Target, a bacterial DUF86 domain-containing protein: MTVPLILLKKLAMLREHAARVRRRRPPAQATFEADIDVQDALALSFLVAVQEANDIAMHIAADEGWGLPGSYAEAFEILARNSVITVDHARELGGVASVRNRIAHGYASLDPGRLWIELPAGLDALERFVEAIARLADRASGA

Starting design, a 72-residue minibinder: SDEEIRAAIAEIREYLREVRRRLGGDLFIAEIIEILNQVASFLEKALDDGDEIMTRALASGLAELVRQLKEQ

The site is mostly helical. One stretch of the target offers nonpolar Leu5, Leu8, Leu11, Ala12 and Met13 beside charged Lys9, Arg15 and Glu16, while another contributes Glu131, Ala134 and Asp138. The binder meets them with helices 2 and 3 and the loop between.

All structures and binding effects here are model predictions, not experimental findings. Each mutant is compared with the parent sequence, the best design at that point, and its substitutions carry forward only if it becomes the new parent.

## Mutant 1: A57Y

Problem: Suppose A57Y is present. Is the design predicted to become a poorer binder?

Solution: Yes, a poorer one. Ala57 on binder helix 3 touches target Ala134. Tyrosine also reaches target Val3, Leu8, Leu11 and Ala137 and hydrogen-bonds to the Leu7 backbone, but binder Ser60 loses its hydrogen bond to target Asp138. The cost of accommodating the ring and its hydroxyl may outweigh the added packing.

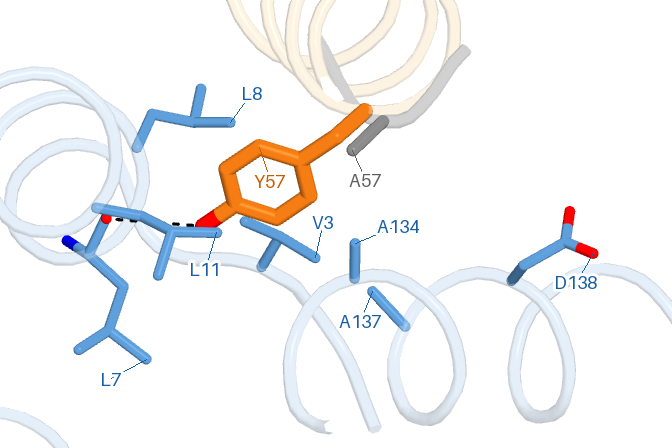
A57Y near target Val3, Leu7, Leu8, Leu11, Ala134 and Ala137, with the old side chain gray, the new one orange and target residues blue. Dashes in these pictures mark polar contacts in a single prediction; a bond that most other predictions lack is treated as absent in the text.

## Mutant 2: S60Y

Problem: Can you tell me whether S60Y improves predicted affinity for the target?

Solution: No, predicted affinity drops sharply. Ser60 on binder helix 3 hydrogen-bonds to target Asp138, and with tyrosine there the binder cannot be placed reliably. A spot that suits a small hydroxyl side chain may lack room for a ring.

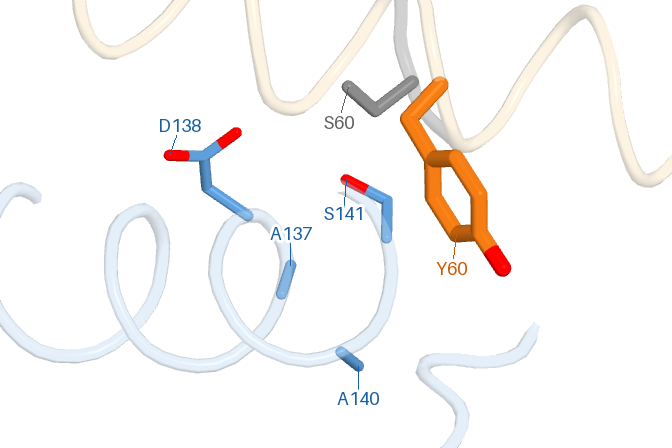
S60Y beside target Ala137, Asp138, Ala140 and Ser141.

## Mutant 3: R56W

Problem: In the model, does R56W tighten or loosen the complex?

Solution: It loosens the modelled complex. Arg56 on binder helix 3 lies against target Asp138 and forms a salt bridge with it. Tryptophan keeps the contact but cannot pair charges, and binder Ser60 also loses its bond to that aspartate. The carboxylate probably misses these polar partners.

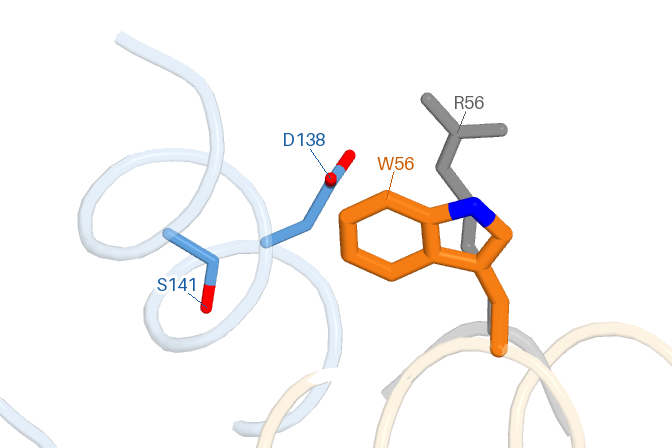
R56W beside target Asp138 and Ser141.

## Mutant 4: V39I

Problem: After V39I, is the design expected to bind worse than the parent sequence?

Solution: No, it is predicted to bind better. Val39 on binder helix 2 rests against target Leu5, whereas isoleucine reaches both Leu5 and Leu8. One extra carbon likely fills nonpolar space while preserving the branched shape. This mutant becomes the parent sequence.

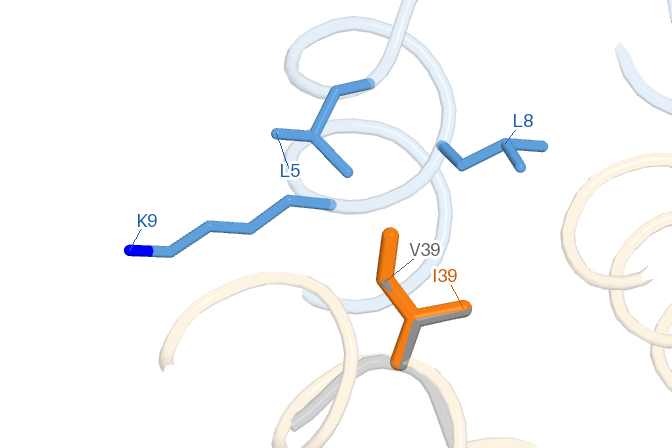
V39I with target Leu5, Leu8 and Lys9.

## Mutant 5: L36H

Problem: Suppose the binder carries L36H. Does the model make it a poorer binder?

Solution: Yes, predicted binding is much poorer. Histidine keeps the leucine's contact from binder helix 2 to target Leu5, and binder Gln38 gains packing against target Lys9. However, binder Leu65 leaves target Leu5, and binder Ser60 loses its bond to target Asp138. The more polar ring may unsettle the surrounding fit.

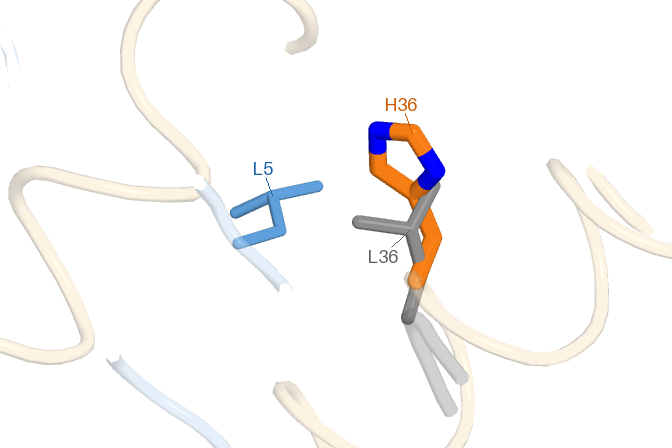
L36H next to target Leu5.

## Mutant 6: L36I

Problem: Would you say that L36I improves the computed affinity?

Solution: No, computed affinity drops. Binder Leu36 touches target Leu5, but isoleucine finds no lasting partner, and binder Leu58 loses target Leu8. Since the two side chains are equal in size and both nonpolar, the position of the branch probably matters.

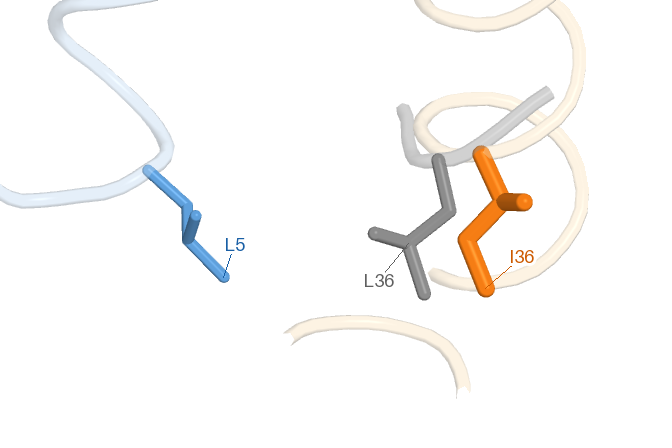
L36I next to target Leu5.

## Mutant 7: A8V+I32L+F42E

Problem: Does A8V+I32L+F42E tighten or loosen the modelled complex?

Solution: It loosens the modelled complex greatly, leaving no trustworthy arrangement. In the parent, binder Ala8 on helix 1 has no stable target contact. On helix 2, Ile32 grazes target Leu5 and Phe42 covers target Ala12 and Met13. A charge on that nonpolar patch is a plausible culprit, though the substitutions are not separated.

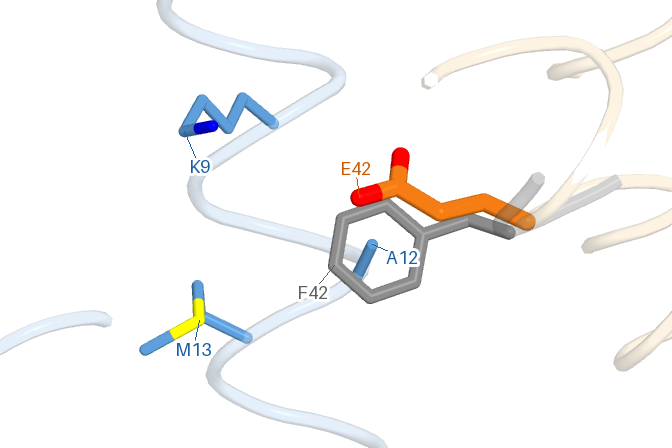
F42E with target Lys9, Ala12 and Met13.

## Mutant 8: F42L

Problem: Is predicted binding worse with F42L than with the parent sequence?

Solution: Yes, it is predicted to be far worse. Binder Phe42 spans target Ala12 and Met13, while leucine reaches only Ala12. Binder Leu36 also loses target Leu5. Being nonpolar is apparently not enough here, and the ring's reach seems to count.

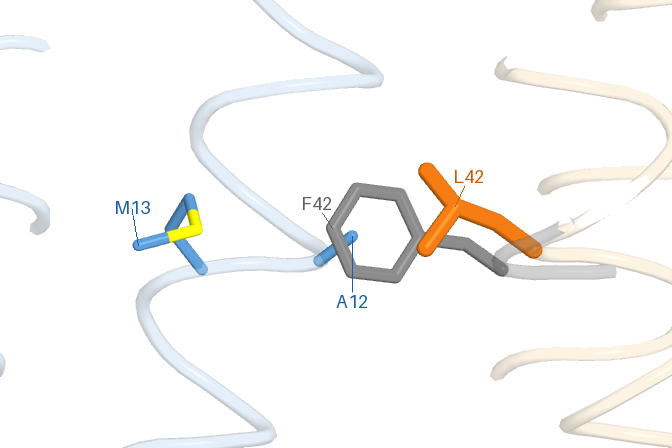
F42L with target Ala12 and Met13.

## Mutant 9: L58Y

Problem: Suppose L58Y is introduced. Should we expect a poorer binder?

Solution: Yes, a far poorer one is predicted. Leu58 on binder helix 3 sits against target Leu8, and the tyrosine mutant has no dependable docking. A longer side chain with a polar tip may crowd this meeting of leucines.

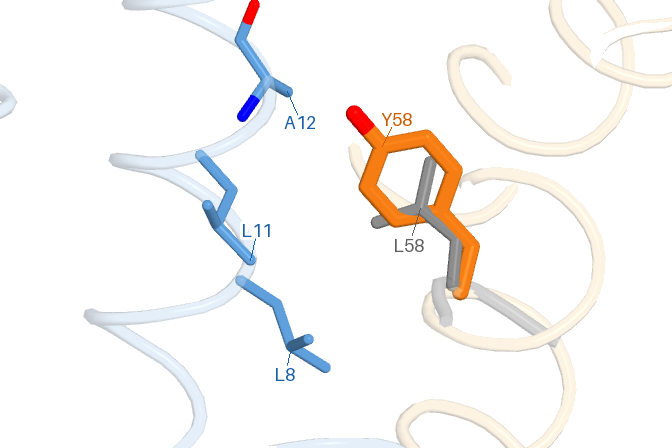
L58Y near target Leu8, Leu11 and Ala12.

## Mutant 10: E64K

Problem: Can anyone tell me whether E64K improves predicted affinity?

Solution: Yes, predicted affinity improves. Glu64 on binder helix 3 has no regular partner on the target. Lysine hydrogen-bonds to the backbone of target Ala140 and lies against Ser141. Its amine can donate to a backbone carbonyl, as a carboxylate cannot, which may explain the gain. E64K joins V39I in the parent sequence.

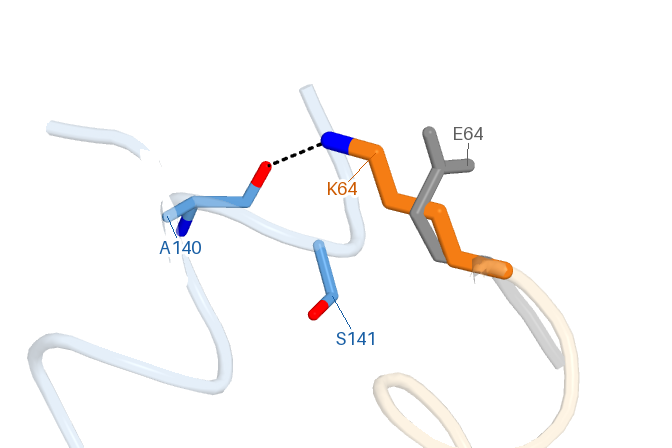
E64K beside target Ala140 and Ser141.

## Mutant 11: I35L+L36I+I53Y

Problem: In the model, is the complex tighter or looser with I35L+L36I+I53Y?

Solution: The modelled complex is much looser, and its geometry is uncertain. In the parent, binder Ile35 on helix 2 contacts target Leu5 and Lys9, binder Leu36 shares Leu5, and binder Ile53 on helix 3 meets target Glu131. L36I is unfavorable alone on an earlier parent and may contribute, but its share is unknown.

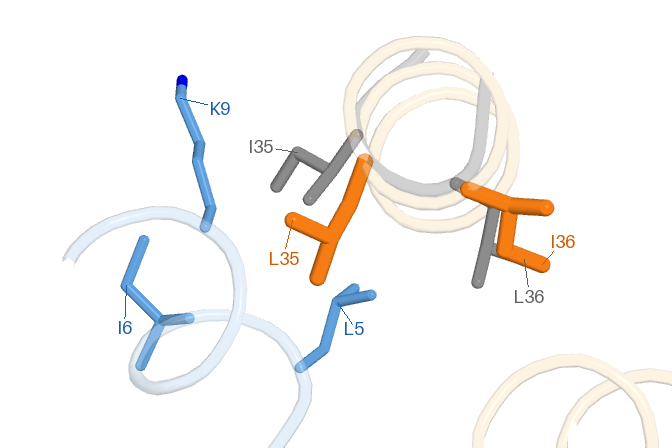
I35L+L36I, laid onto the earlier design's pose, near target Leu5, Ile6 and Lys9.

## Mutant 12: D51E

Problem: After D51E, is the design predicted to bind worse than the parent sequence?

Solution: Yes, far worse in the model. Asp51 in the binder loop forms a salt bridge with target Arg15. Glutamate keeps the charge, yet no convincing complex emerges. The shorter side chain may be needed to position the charge or shape the loop.

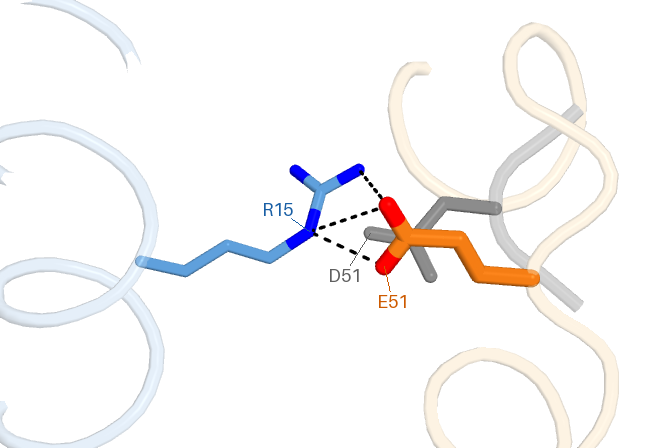
D51E next to target Arg15.

## Mutant 13: I39M+F42W+M54L

Problem: Suppose I39M+F42W+M54L is present. Is a poorer binder predicted?

Solution: Yes, a much poorer one, with no reliable placement. The parent sets Ile39 against target Leu5 and Leu8, Phe42 against target Ala12 and Met13, and Met54 of helix 3 against target Leu11, Ala12 and Arg15. All the replacements are hydrophobic, which suggests a problem of shape without telling us where.

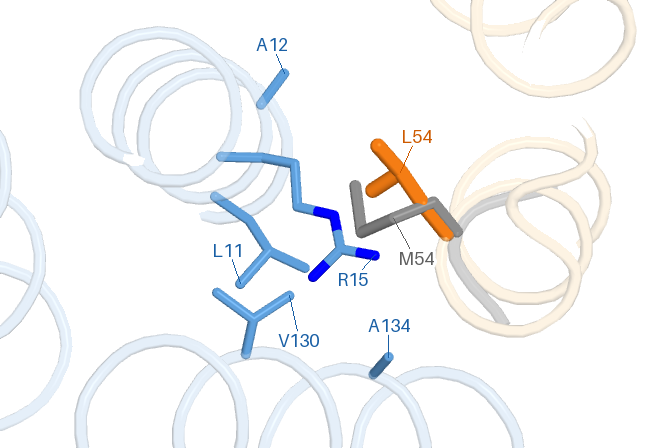
M54L among target Leu11, Ala12, Arg15, Val130 and Ala134.

## Mutant 14: I32Y+I35L+G61A

Problem: Could you tell me whether I32Y+I35L+G61A improves computed affinity?

Solution: No, computed affinity falls steeply, and the binding mode is unresolved. In the parent, binder Ile32 and Ile35 contact target Leu5, with Ile35 also on target Lys9. Gly61 on binder helix 3 just brushes target Leu8 and Ser141. Added bulk may hold the helices apart, but no single substitution can be blamed.

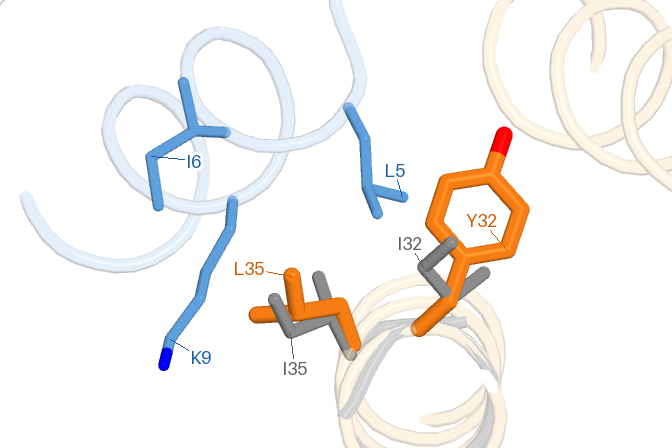
I32Y+I35L, laid onto the earlier design's pose, near target Leu5, Ile6 and Lys9.

## Mutant 15: I53L

Problem: Does I53L tighten or loosen the computed complex?

Solution: It loosens the computed complex. Binder Ile53 rests on target Glu131, and leucine keeps that contact while adding target Ala134 and Arg135. The contacts do not explain the decline.

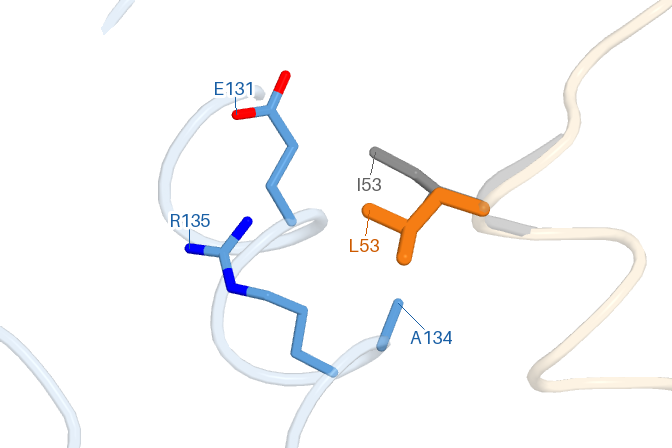
I53L with target Glu131, Ala134 and Arg135.

## Mutant 16: D51T+A57E+L65K

Problem: Is D51T+A57E+L65K expected to bind worse than the parent sequence?

Solution: Yes, it is predicted to bind far worse, without a credible docking. Threonine cannot keep the salt bridge from binder Asp51 to target Arg15. On binder helix 3, charges replace Ala57 and Leu65, which face nonpolar target Ala134 and Leu5, respectively. Any of these could be costly.

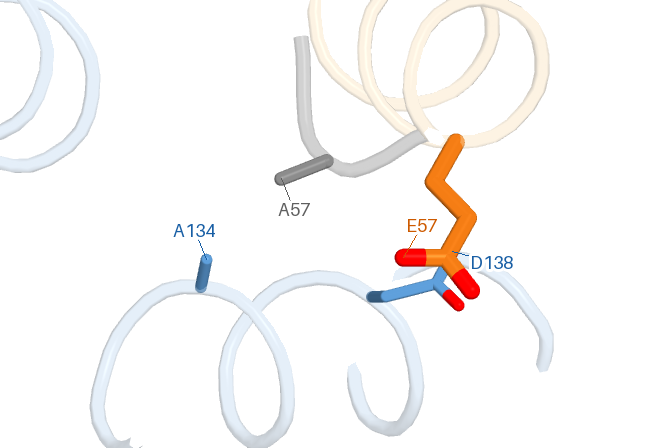
A57E, laid onto the earlier design's pose, near target Ala134 and Asp138.

## Mutant 17: L36H

Problem: Suppose L36H is made now that the parent sequence carries Lys64. Is the predicted result a poorer binder?

Solution: Yes, a poorer one. Histidine touches target Leu5 just as binder Leu36 does, and no other contact changes, so the contacts give no clear reason. Leucine may simply be the better nonpolar partner in these surroundings.

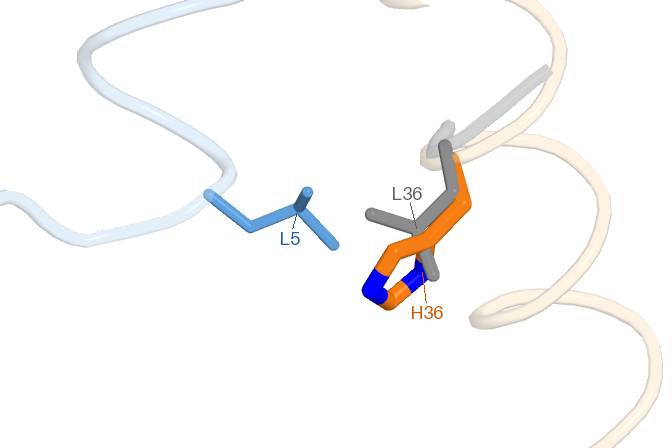
L36H beside target Leu5.

## Mutant 18: F42Y+L62R+K64D

Problem: Would you expect F42Y+L62R+K64D to improve affinity?

Solution: No, predicted affinity drops heavily, and the model settles on no clear complex. Binder Phe42 gains a hydroxyl near target Ala12 and Met13. Leu62 on binder helix 3, which skims target Leu8, becomes charged. Aspartate cannot donate the hydrogen bond that binder Lys64 gives to the target Ala140 backbone. Each is a possible cause, and none is tested alone.

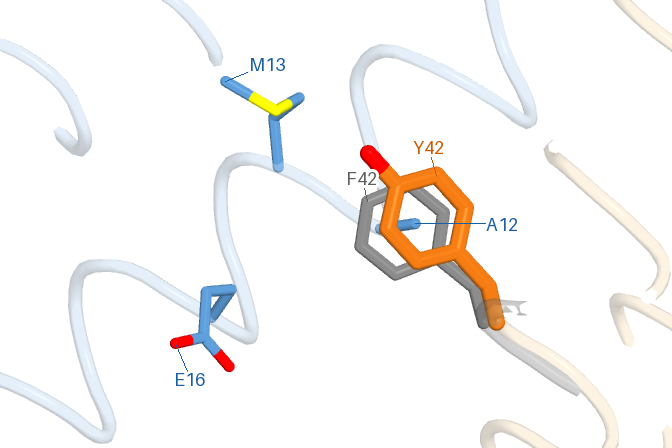
F42Y with target Ala12, Met13 and Glu16.

## Mutant 19: L36H+A57F+L65Q

Problem: In the model, does L36H+A57F+L65Q tighten or loosen the complex?

Solution: It tightens the modelled complex and becomes the parent sequence. Binder His36 and Gln65 keep the leucines' contacts with target Leu5, and Gln65 adds a hydrogen bond to the target Val3 backbone. Binder Phe57 extends beyond target Ala134 to Val3, Leu8, Leu11 and Ala137, while binder Leu58 gains target Ala12. In exchange, binder Ile35 leaves target Lys9, and binder Ser60 and Lys64 lose their hydrogen bonds to the target.

L36H alone is unfavorable on the same parent, so the gain presumably needs A57F, L65Q or both. Phenylalanine may fill the nonpolar groove without the burden of tyrosine's hydroxyl, but it is never tested alone.

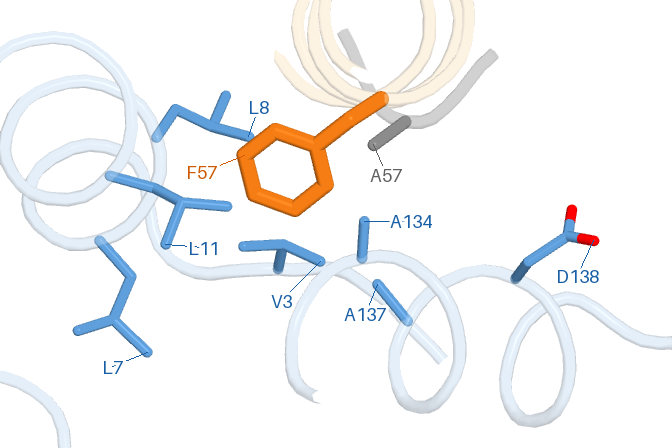
A57F among target Val3, Leu8, Leu11, Ala134 and Ala137.

## What the target wants

The best design carries L36H+V39I+A57F+E64K+L65Q. It is predicted to bind far better than the starting design, and its interface is modelled with confidence.

Final design: SDEEIRAAIAEIREYLREVRRRLGGDLFIAEIIEIHNQIASFLEKALDDGDEIMTRFLASGLAKQVRQLKEQ

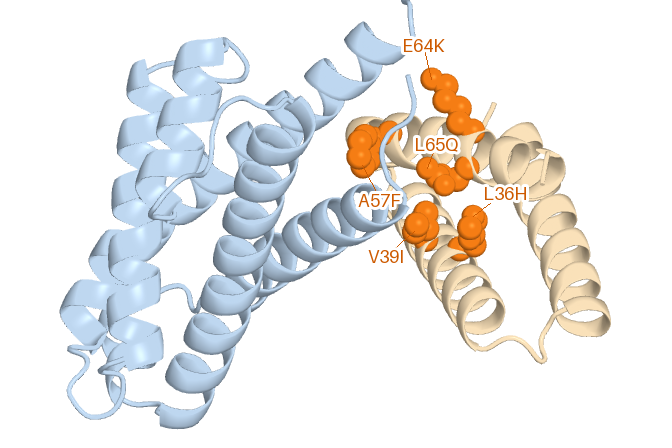
The whole final complex, with the target pale blue, the binder pale orange and side chains that differ from the start as orange spheres.

The predictions favor a closely fitted nonpolar center. On binder helix 2, Ile32, Ile35 and Ile39 gather around target Leu5, with isoleucine preferred to valine at 39, and Phe42 spans target Ala12 and Met13. On binder helix 3, Met54 and Leu58 cover target Leu8, Leu11 and Ala12. Binder Phe57, which bridges both target stretches, and Gln65, which bonds to the target backbone, are favored as a set with His36. Without those partners, leucine does better at 36.

Around that center, the predictions favor keeping binder Asp51 at target Arg15 and binder Arg56 near target Asp138. They also favor a small serine over tyrosine at binder position 60 and lysine over glutamate at 64, although neither keeps its hydrogen bond in the final model. Binder Gln38 and Lys45 pair with target Lys9 and Glu16 but are never varied.

The predictions argue against tyrosine at binder positions 57, 58 and 60, shrinking Phe42 to leucine, and, less certainly, placing charges against the nonpolar patch. Even L36I, D51E and I53L lower predicted binding, so this target appears to want the particular shape of a side chain as well as its chemistry.